Side-chain substitutions in an antibody Fv modelled against a bacterial HEAT repeat protein

The target, a bacterial HEAT repeat domain-containing protein or a domain of it, has the sequence: MIRKYDIAGDRKKESPRILLRRRVRELLGSGDLEQVIREIGKIPPRKAISPLISVFYDSDPELRSKAISVFGRIAADLANEDMEAARVVMRRLMWMLNDESGGIGWGAPEAMAEAMACHPRLAEEYVRILLSYIREDGNFLEYEPLRRGALWGIGRLARVYPEMLIELDAARYIRPYLESDDPLSRSLSARALRMLGDKADY

The starting design is an antibody Fv with the sequences: VH: QVQLVQSGAEVKKPGSSVKVSCKASGGIKKNKVRSWVRQAPGQGLEWMGGINFNLGLTNYAQKFQGRVTITADESTSTAYMELSSLRSEDTAVYYCARKSRNPRNRDFWGQGTLVTVSS VL: DIQMTQSPSSLSASVGDRVTITCRASQSVKDNGNWYQQKPGKAPKLLIYANKNLQSGVPSRFSGSGSGTDFTLTISSLQPEDFATYYCQQKVDFQSTFGQGTKVEIK

Predicted complex (target, then binder):
């Protein structure tokens, strides 16, 4: 059997949700970042969020990275339209990282950071939470690949809002990762500290 | 070293409420997540909801939405599950649990709390 | 609202037997399936997470396979301590559901 059918006799059809997810994935693969942002921006932001999150789990790393970048712009658009709706999206990302969620939470720390990078009010409200994911006394992400995503996100925010992170003493929490057994964590932490103006002796 | 200790068994009348506690000790104090699962006598497991009380996040199974409230007290590392408008089919053992996504960490379960709802 | 259906609901087996338990989800749960063992009067114990990863401390005779809608728990050579009830679980879309359970009994 090459093709599957609903044995209950229901007429097979693809839901609008499945069609939109496929369209968003096609758009992410179809052009440069700014063209993709423009095309996905034609979709109401509320409807584009779930299709973008679904791509965080894709096997293609370039597609995942682009989805995260586009997500940040779409989340910012949503915040400008309805800030409470954007807060719900941020809570969804945080719940994806909860070990009682339905998955690993791939891309969630990076997506939080991109949304914050694109919208200062989201940054003001959620930067402490993102930082808490690398703090052992905070909401420490026990799974190292997710923690790398948080380190990356902190570096992303350090470039856009260095003063905000300096005020939070973020460098204190980043520095231990310079001595991590994980080479990627060492690289990400060094880059984040450089963006905060910490110098060569790291 | 990590323990989840639940409050004792309760007998309740239909229409009342019950509140079960779940206190963590040891290393689990860092983990701010608790979930609740119940099991009626001779029946299977049923997920009720969960909480991350440091972030203020809660999520409930649709079946229990409106009847269950999960809260926590960070200072005592204690989560609470309150189930209202009790019926006889709510008679069950109520478990709290914590599972880590880290492959090296095992899951942790409380000892269970029997709640009996009888007229 | 993902329904999980286990098969069989019960089985009788002897020590040394190969046991296979299946779980079918009403829609794809990708790699978000777990398997638990529960003995009478005790809390459940996690055996397999993310469909096929063996939890720390679980004997290698246990294995998981499958993805999407169909998952399988296999016990390659049943031991006396393996007589218990087994549950599959999914954790997708901020929800979780368990299968109805499979009781494995001594023949």

The site considered here combines helical surface, including Y57 and the stretch from R91 to N98, with the loops D99 to W106 and D137 to Y143, both of which carry acidic residues. Binder residues are marked VH or VL and numbered sequentially along each chain, while unmarked residues belong to the target. All structures and binding changes described below are computational predictions, not experimental observations. Each candidate is built on, and compared with, the best design so far, called the working design. At first this is the starting design, which the model cannot place reliably on the target.

The first candidate, VH K32M + VH G50P, is predicted to be unfavorable for binding. It removes a charge from CDR-H1 and puts a rigid proline in place of a flexible glycine in CDR-H2. Neither design settles on the target, so no contact explains the decline.

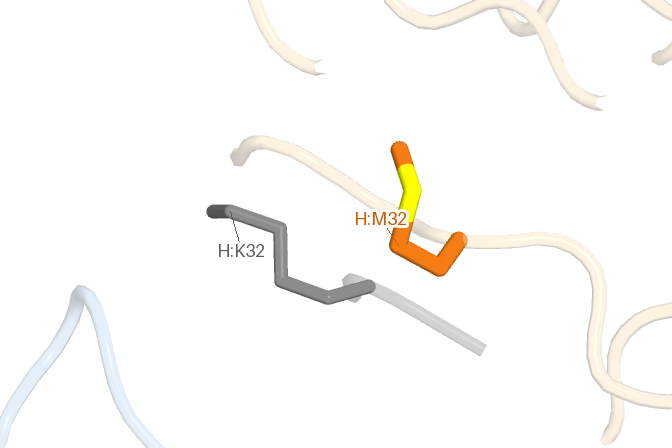
VH K32M, with the old binder laid onto the new pose and no target residue close enough to draw; close-ups show old side chains in gray, new ones in orange and target residues in blue. Each close-up shows one of several predicted models, with close polar atoms joined by dashes; the text goes by what most predictions agree on, which may be fewer bonds.

VH L57N + VH N102Q + VL F94N reads as a loss for predicted binding. Hydrophobic side chains in CDR-H2 and CDR-L3 become small amides, and an amide in CDR-H3 lengthens. Less nonpolar surface is available to bury, but with no dependable pose this explanation is conjecture.

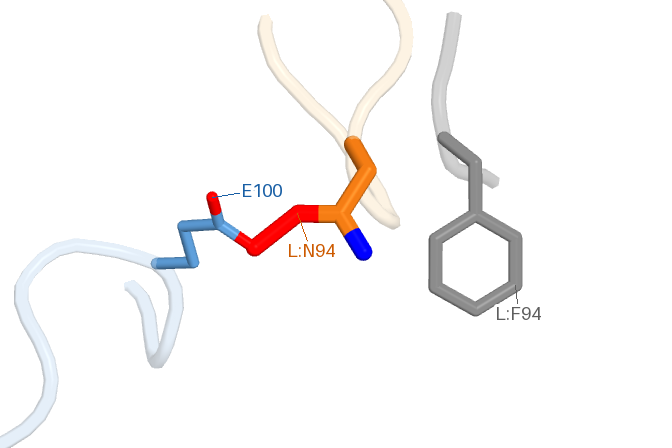
VL F94N near target E100, with the old binder laid onto the new pose.

Computed against the working design, VH L55M + VL V92Y is negative for binding. CDR-H2 receives a more flexible hydrophobic side chain and CDR-L3 a bulky aromatic one. The placement remains uncertain, leaving the cause unknown.

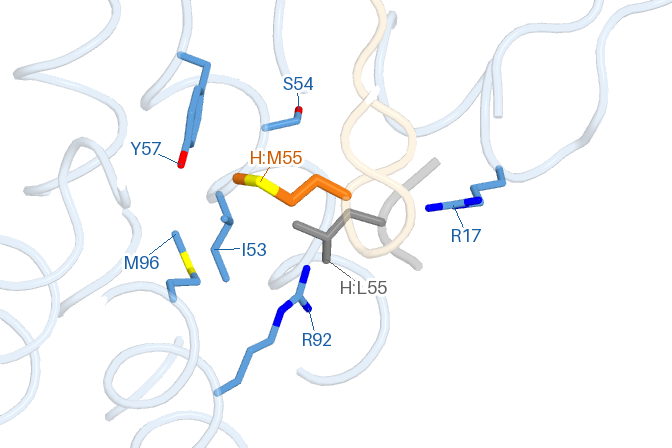
VH L55M with target R17, I53, S54, Y57, R92 and M96, the old binder laid onto the new pose.

The candidate VH N102R + VL K30H behaves in the model as an improved binder, and a defined pose emerges. VH R102, in CDR-H3, lies against E142 and forms a salt bridge with it, while VL H30, in CDR-L1, rests on Y57. A cation suits the acidic loop and a flat ring suits the tyrosine, although their contributions cannot be separated. Both substitutions enter the working design.

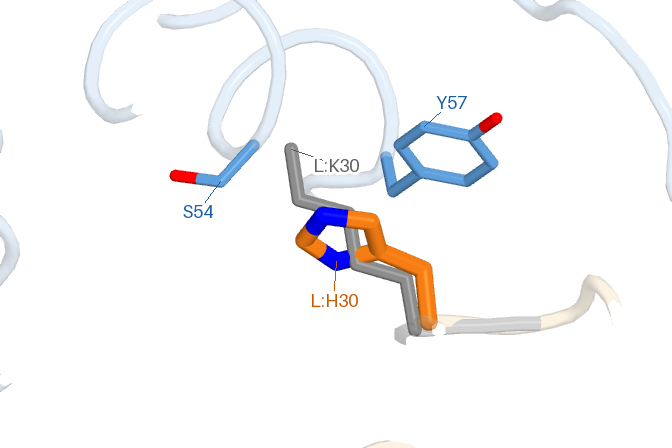
VL K30H beside target S54 and Y57, with the old binder laid onto the new pose.

The binder bearing VH G50P + VH R101M + VL D93N is expected to hold the target far less well than the working design, and its pose becomes unreliable. Previously VH G50 grazed W95, VH R101 in CDR-H3 lay loosely near N98, E100, L141 and E142, and VL D93 in CDR-L3 formed a salt bridge with R92. Neutralizing these complementary charges may be costly, as may the proline, which has now appeared in two unsuccessful candidates.

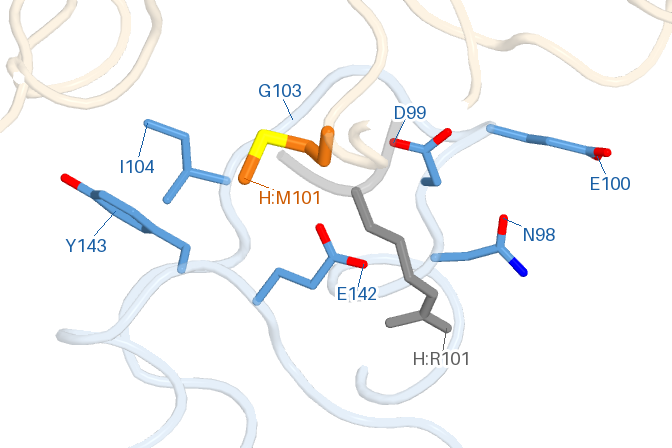
VH R101M among target N98, D99, E100, G103, I104, E142 and Y143.

For VH N59S + VH S100H, the predicted effect on binding is unfavorable. VH N59 in CDR-H2 had leaned on W95, and VH S100 in CDR-H3 had only brushed E100. The candidate has no well-defined pose. Serine may be too short to reach the tryptophan, or histidine may fit its position poorly.

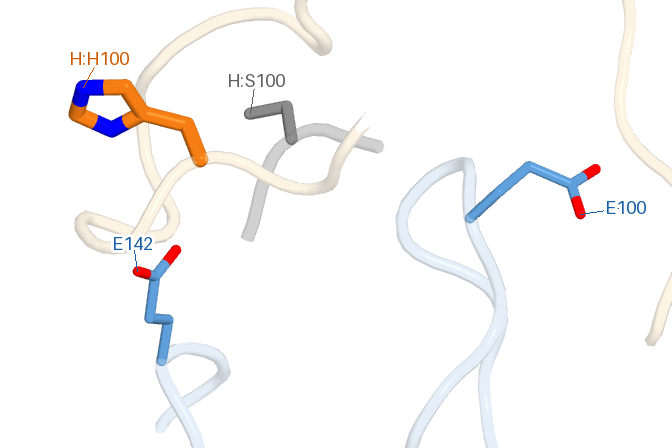
VH S100H near target E100 and E142.

VH V33I + VH R102V appears to leave predicted binding about where it was. In CDR-H1, the longer isoleucine keeps the valine's contact with N98 and also reaches E100. VH V102 still touches E142 but cannot form the salt bridge, and VL N32 comes to rest on Y57. Either that bridge matters little or the added packing offsets its loss. The working design is unchanged.

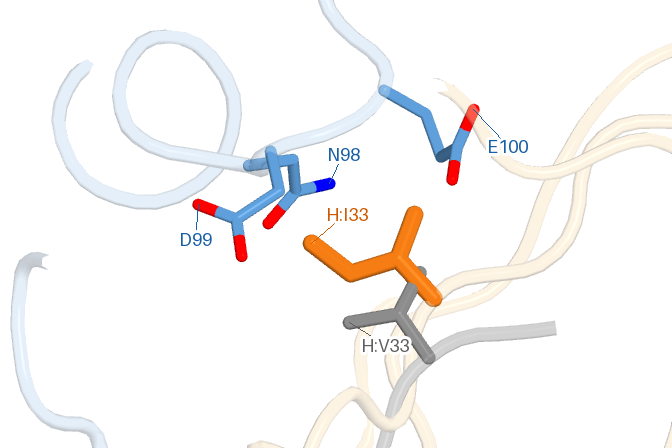
VH V33I beside target N98, D99 and E100.

Relative to the working design, the computed outcome of VH L55F + VL N32L is strongly negative. VH L55 had lain against I129 and N139, and VL N32 in CDR-L1 against G103, but the candidate no longer docks convincingly. Leucine may suit the exposed backbone of the glycine-rich target loop poorly, though the phenylalanine could equally be responsible.

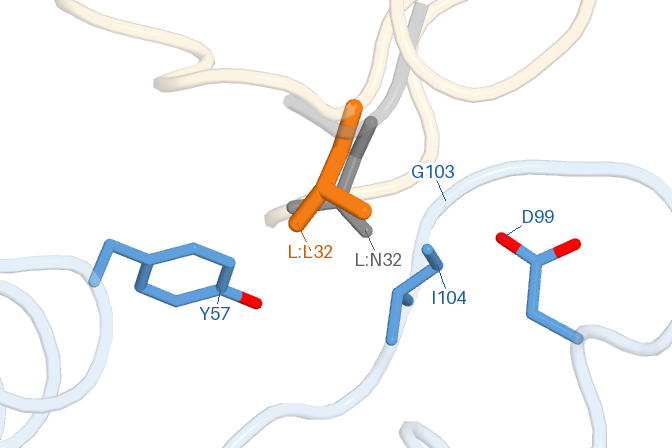
VL N32L with target Y57, D99, G103 and I104, the candidate laid onto the earlier design's pose.

The candidate VH L55F + VH N59S + VL S28N is modelled as a severely compromised binder, again without a trustworthy pose. It alters the VH contacts with I129, N139 and W95, along with a glancing one between VL S28 in CDR-L1 and R21. Each VH substitution has now featured in two failures, but neither has been tested alone.

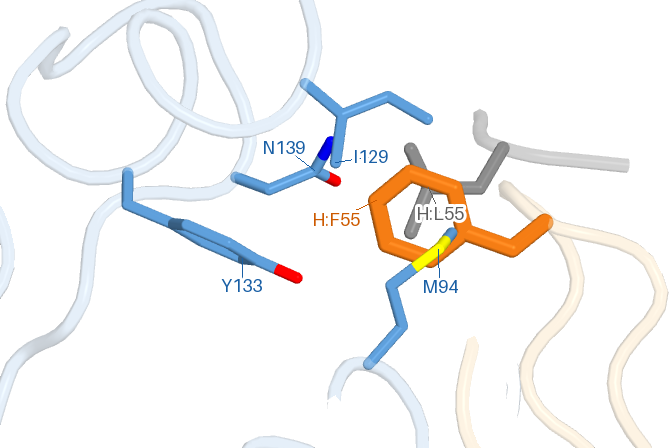
VH L55F with target M94, I129, Y133 and N139.

With VH K32H + VH N52I, the binder is predicted to grip the target better than the working design does. VH position 32 makes no lasting contact before or after. In CDR-H2, VH I52 gives up the asparagine's hydrogen bond to N98 but lies against both N98 and W95, plausibly a good exchange beside a large aromatic ring. Meanwhile VH R102 leaves E142 to pack against Y143 and hydrogen bond with it. The pair is carried forward.

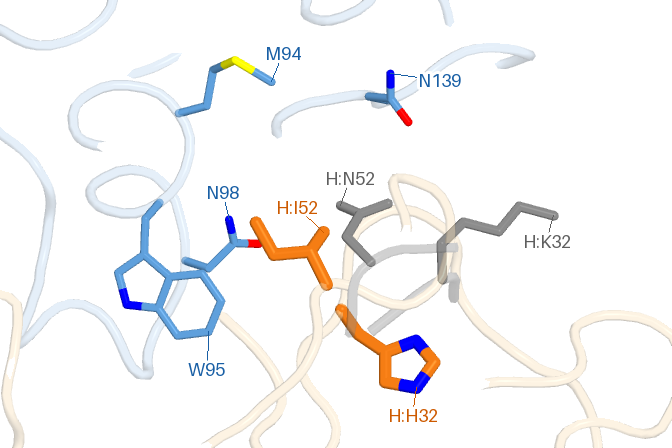
VH N52I and VH K32H with target M94, W95, N98 and N139.

VH N54F + VL F94S has essentially no predicted effect on binding. Where VH N54 in CDR-H2 only skimmed N139, phenylalanine covers S132, G138 and N139. VH L55 also settles on M94, and VH R101 hydrogen bonds to N98 and the L97 backbone. VL position 94, however, trades phenylalanine packing on R92 for a serine against W95. Gains in VH may cancel a loss in VL, and neither substitution is retained.

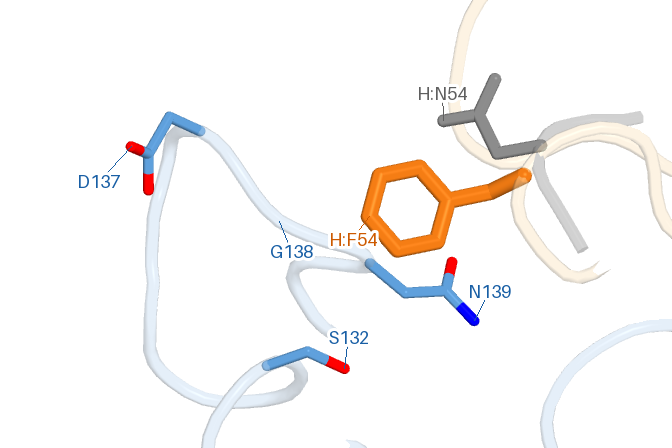
VH N54F beside target S132, D137, G138 and N139.

VH N54F + VH L55F + VL V92D amounts to a large gain in predicted binding and becomes the working design. The former VH side chains made only light contact, with N139 and M94. Now VH F54 covers G138 and N139, while VH F55 nests among M94, I129, Y133 and N139, a largely hydrophobic patch suited to an aromatic ring. VH N31 bonds through its backbone to N98, VH V33 reaches D99, and VH R101 bonds to the L97 backbone. VL D92 lacks the valine's slight contact with Y57, and VL Q27 loses a hydrogen bond to R21. Since VH L55F accompanied two earlier failures, its value may depend on neighbors such as VH I52 and VH F54, or those failures may have come from the other substitutions.

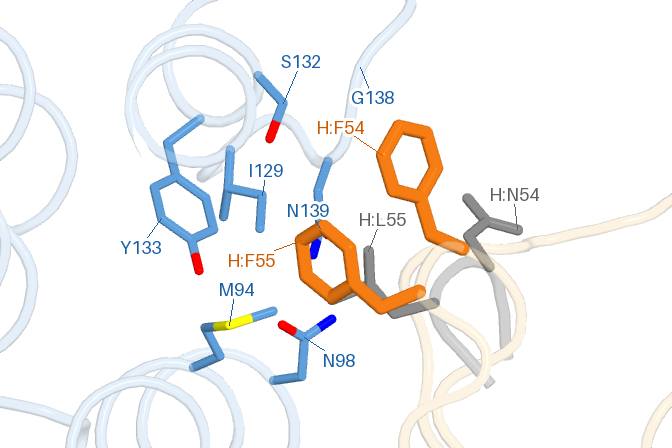
VH L55F and VH N54F with target M94, N98, I129, S132, Y133, G138 and N139.

When VH N31H + VH V33D is computed against this design, the result is negative for binding. In CDR-H1, VH N31 had touched N139 and hydrogen bonded to N98 and the G138 backbone, whereas histidine keeps no stable contact. VH D33 hydrogen bonds to N98 but gives up the valine's packing on W95, N98 and D99, and it brings a negative charge close to D99. VL F94 also leaves M96. New hydrogen bonds from VL N32 to Y57 and the I104 backbone apparently cannot offset these losses and the likely repulsion.

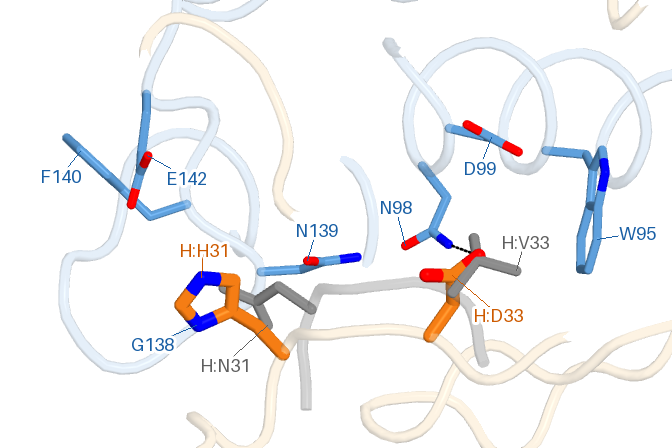
VH V33D and VH N31H with target W95, N98, D99, G138, N139, F140 and E142.

The candidate VH I51F + VH P103V behaves as a much weaker binder in the prediction, and its pose shifts. VH position 51, in CDR-H2, only grazes W95 with either residue. VH P103 in CDR-H3 had rested on E142, whereas valine merely approaches D99. VH S35 and VL K91 gain polar contacts with E100, but VH N31 loses its bond to N98 and VH V33 leaves W95 and D99. The proline may hold its loop in shape, or the bulkier phenylalanine may disturb CDR-H2.

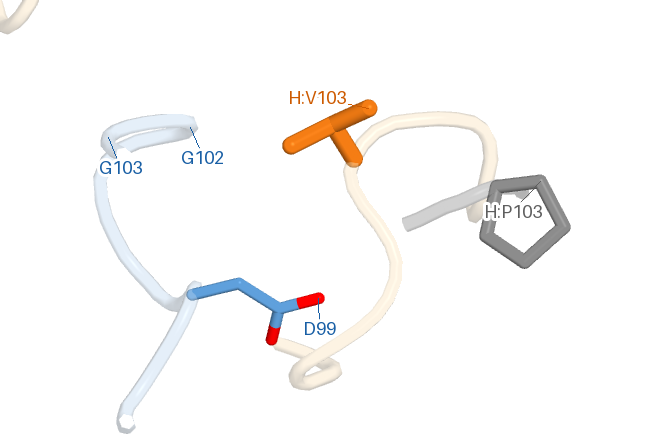
VH P103V with target D99, G102 and G103, the old binder laid onto the new pose.

The binder carrying VH K30R + VH S100L + VL N32G is expected to bind better than the working design, and replaces it. Neither VH position, in CDR-H1 and CDR-H3 respectively, touches the target consistently before or after. VL N32 had packed against G102, and glycine instead forms a backbone-to-backbone hydrogen bond with it. Removing the side chain may let the loops approach more closely, which would also fit the poor result with leucine here, though the VH substitutions could contribute indirectly. VH N31 exchanges its backbone bond to N98 for a hydrogen bond to N139.

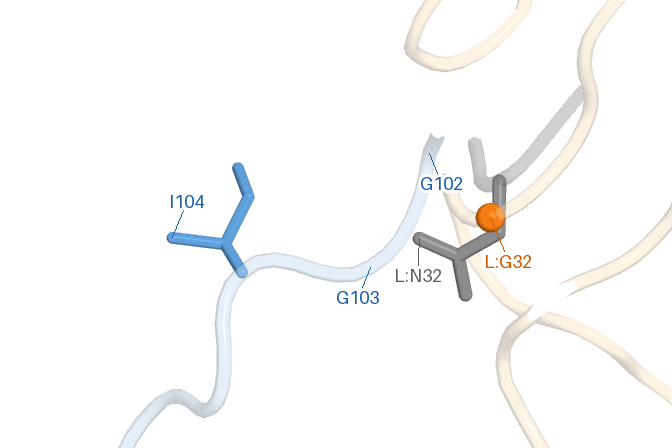
VL N32G beside target G102, G103 and I104.

VH R101Y + VL Q89S is predicted to be highly unfavorable. VH R101 had packed against N98, E100 and N139, hydrogen bonding to N98, N139 and the backbones of L97, N139 and F140. Tyrosine keeps only the L97 bond and leans on Y143, probably because its hydroxyl cannot replace arginine's array of donors. In CDR-L3, VL S89 loses the glutamine's faint contact with S101. Bonds from VH N31 to G138 and N139, and from VH R102 to E100, also disappear. VH R30 gains contacts with E136, F140 and E142, including a salt bridge to the last, without rescuing the candidate.

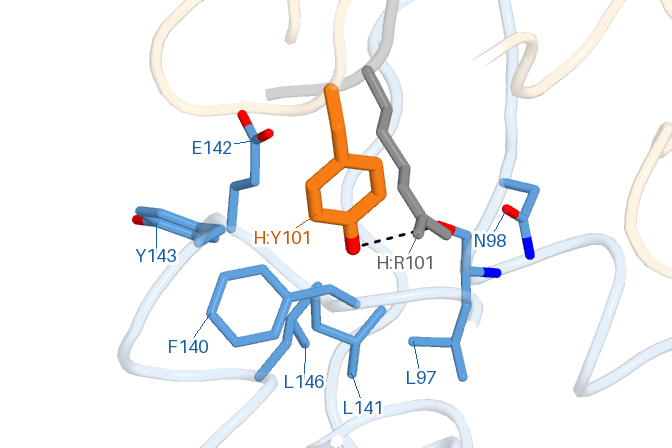
VH R101Y among target L97, N98, F140, L141, E142, Y143 and L146.

The best design overall is therefore the one completed by VH K30R + VH S100L + VL N32G. It also carries VH K32H, N52I, N54F, L55F and N102R, with VL K30H and V92D. Its modelled interface is well defined, and its predicted binding is far better than at the start.

Its sequences are: VH: QVQLVQSGAEVKKPGSSVKVSCKASGGIKRNHVRSWVRQAPGQGLEWMGGIIFFFGLTNYAQKFQGRVTITADESTSTAYMELSSLRSEDTAVYYCARKLRRPRNRDFWGQGTLVTVSS VL: DIQMTQSPSSLSASVGDRVTITCRASQSVHDGGNWYQQKPGKAPKLLIYANKNLQSGVPSRFSGSGSGTDFTLTISSLQPEDFATYYCQQKDDFQSTFGQGTKVEIK

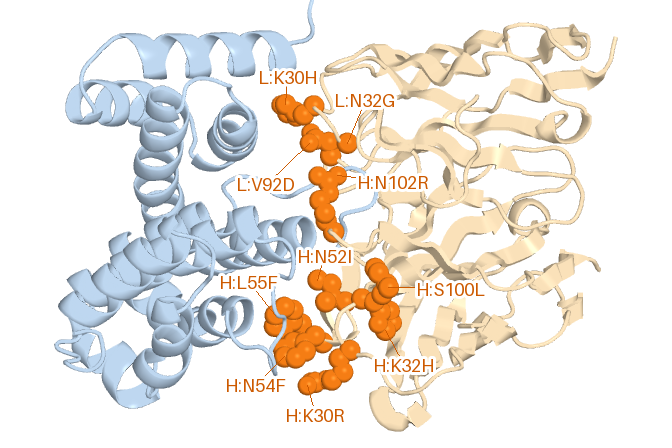
The whole final complex, with the target in pale blue, the binder in pale orange and side chains that differ from the start as orange spheres.

Because the substitutions came in groups, the preferences of individual positions remain inferences. On the helical surface, the predictions favor hydrophobic cover: VH V33 and VH I52 on W95, with VH N59 alongside, VH F55 among M94, I129 and Y133, VH L57 on R91 and M94, and VL F94 on R92 and M96. VH F54 extends this cover to G138 and N139, and the ring of VL H30 lies on Y57 while hydrogen bonding to S54.

In the loops, the predictions favor hydrogen bond donors and positive charge. VH R101 and VH N31 engage the region around N98 and N139, VH R104 pairs with E142 and VL K91 with D99, while VH R102 and VH P103 rest on Y143. The glycine-rich loop appears to prefer close backbone contact, supplied by VL G32 and the small polar VL N34. The predictions argue against an acid beside D99, a bulky hydrophobic residue at VL position 32, proline at VH position 50, and replacing VH N31, VH N59, VH R101 or VH P103 with the residues tried here.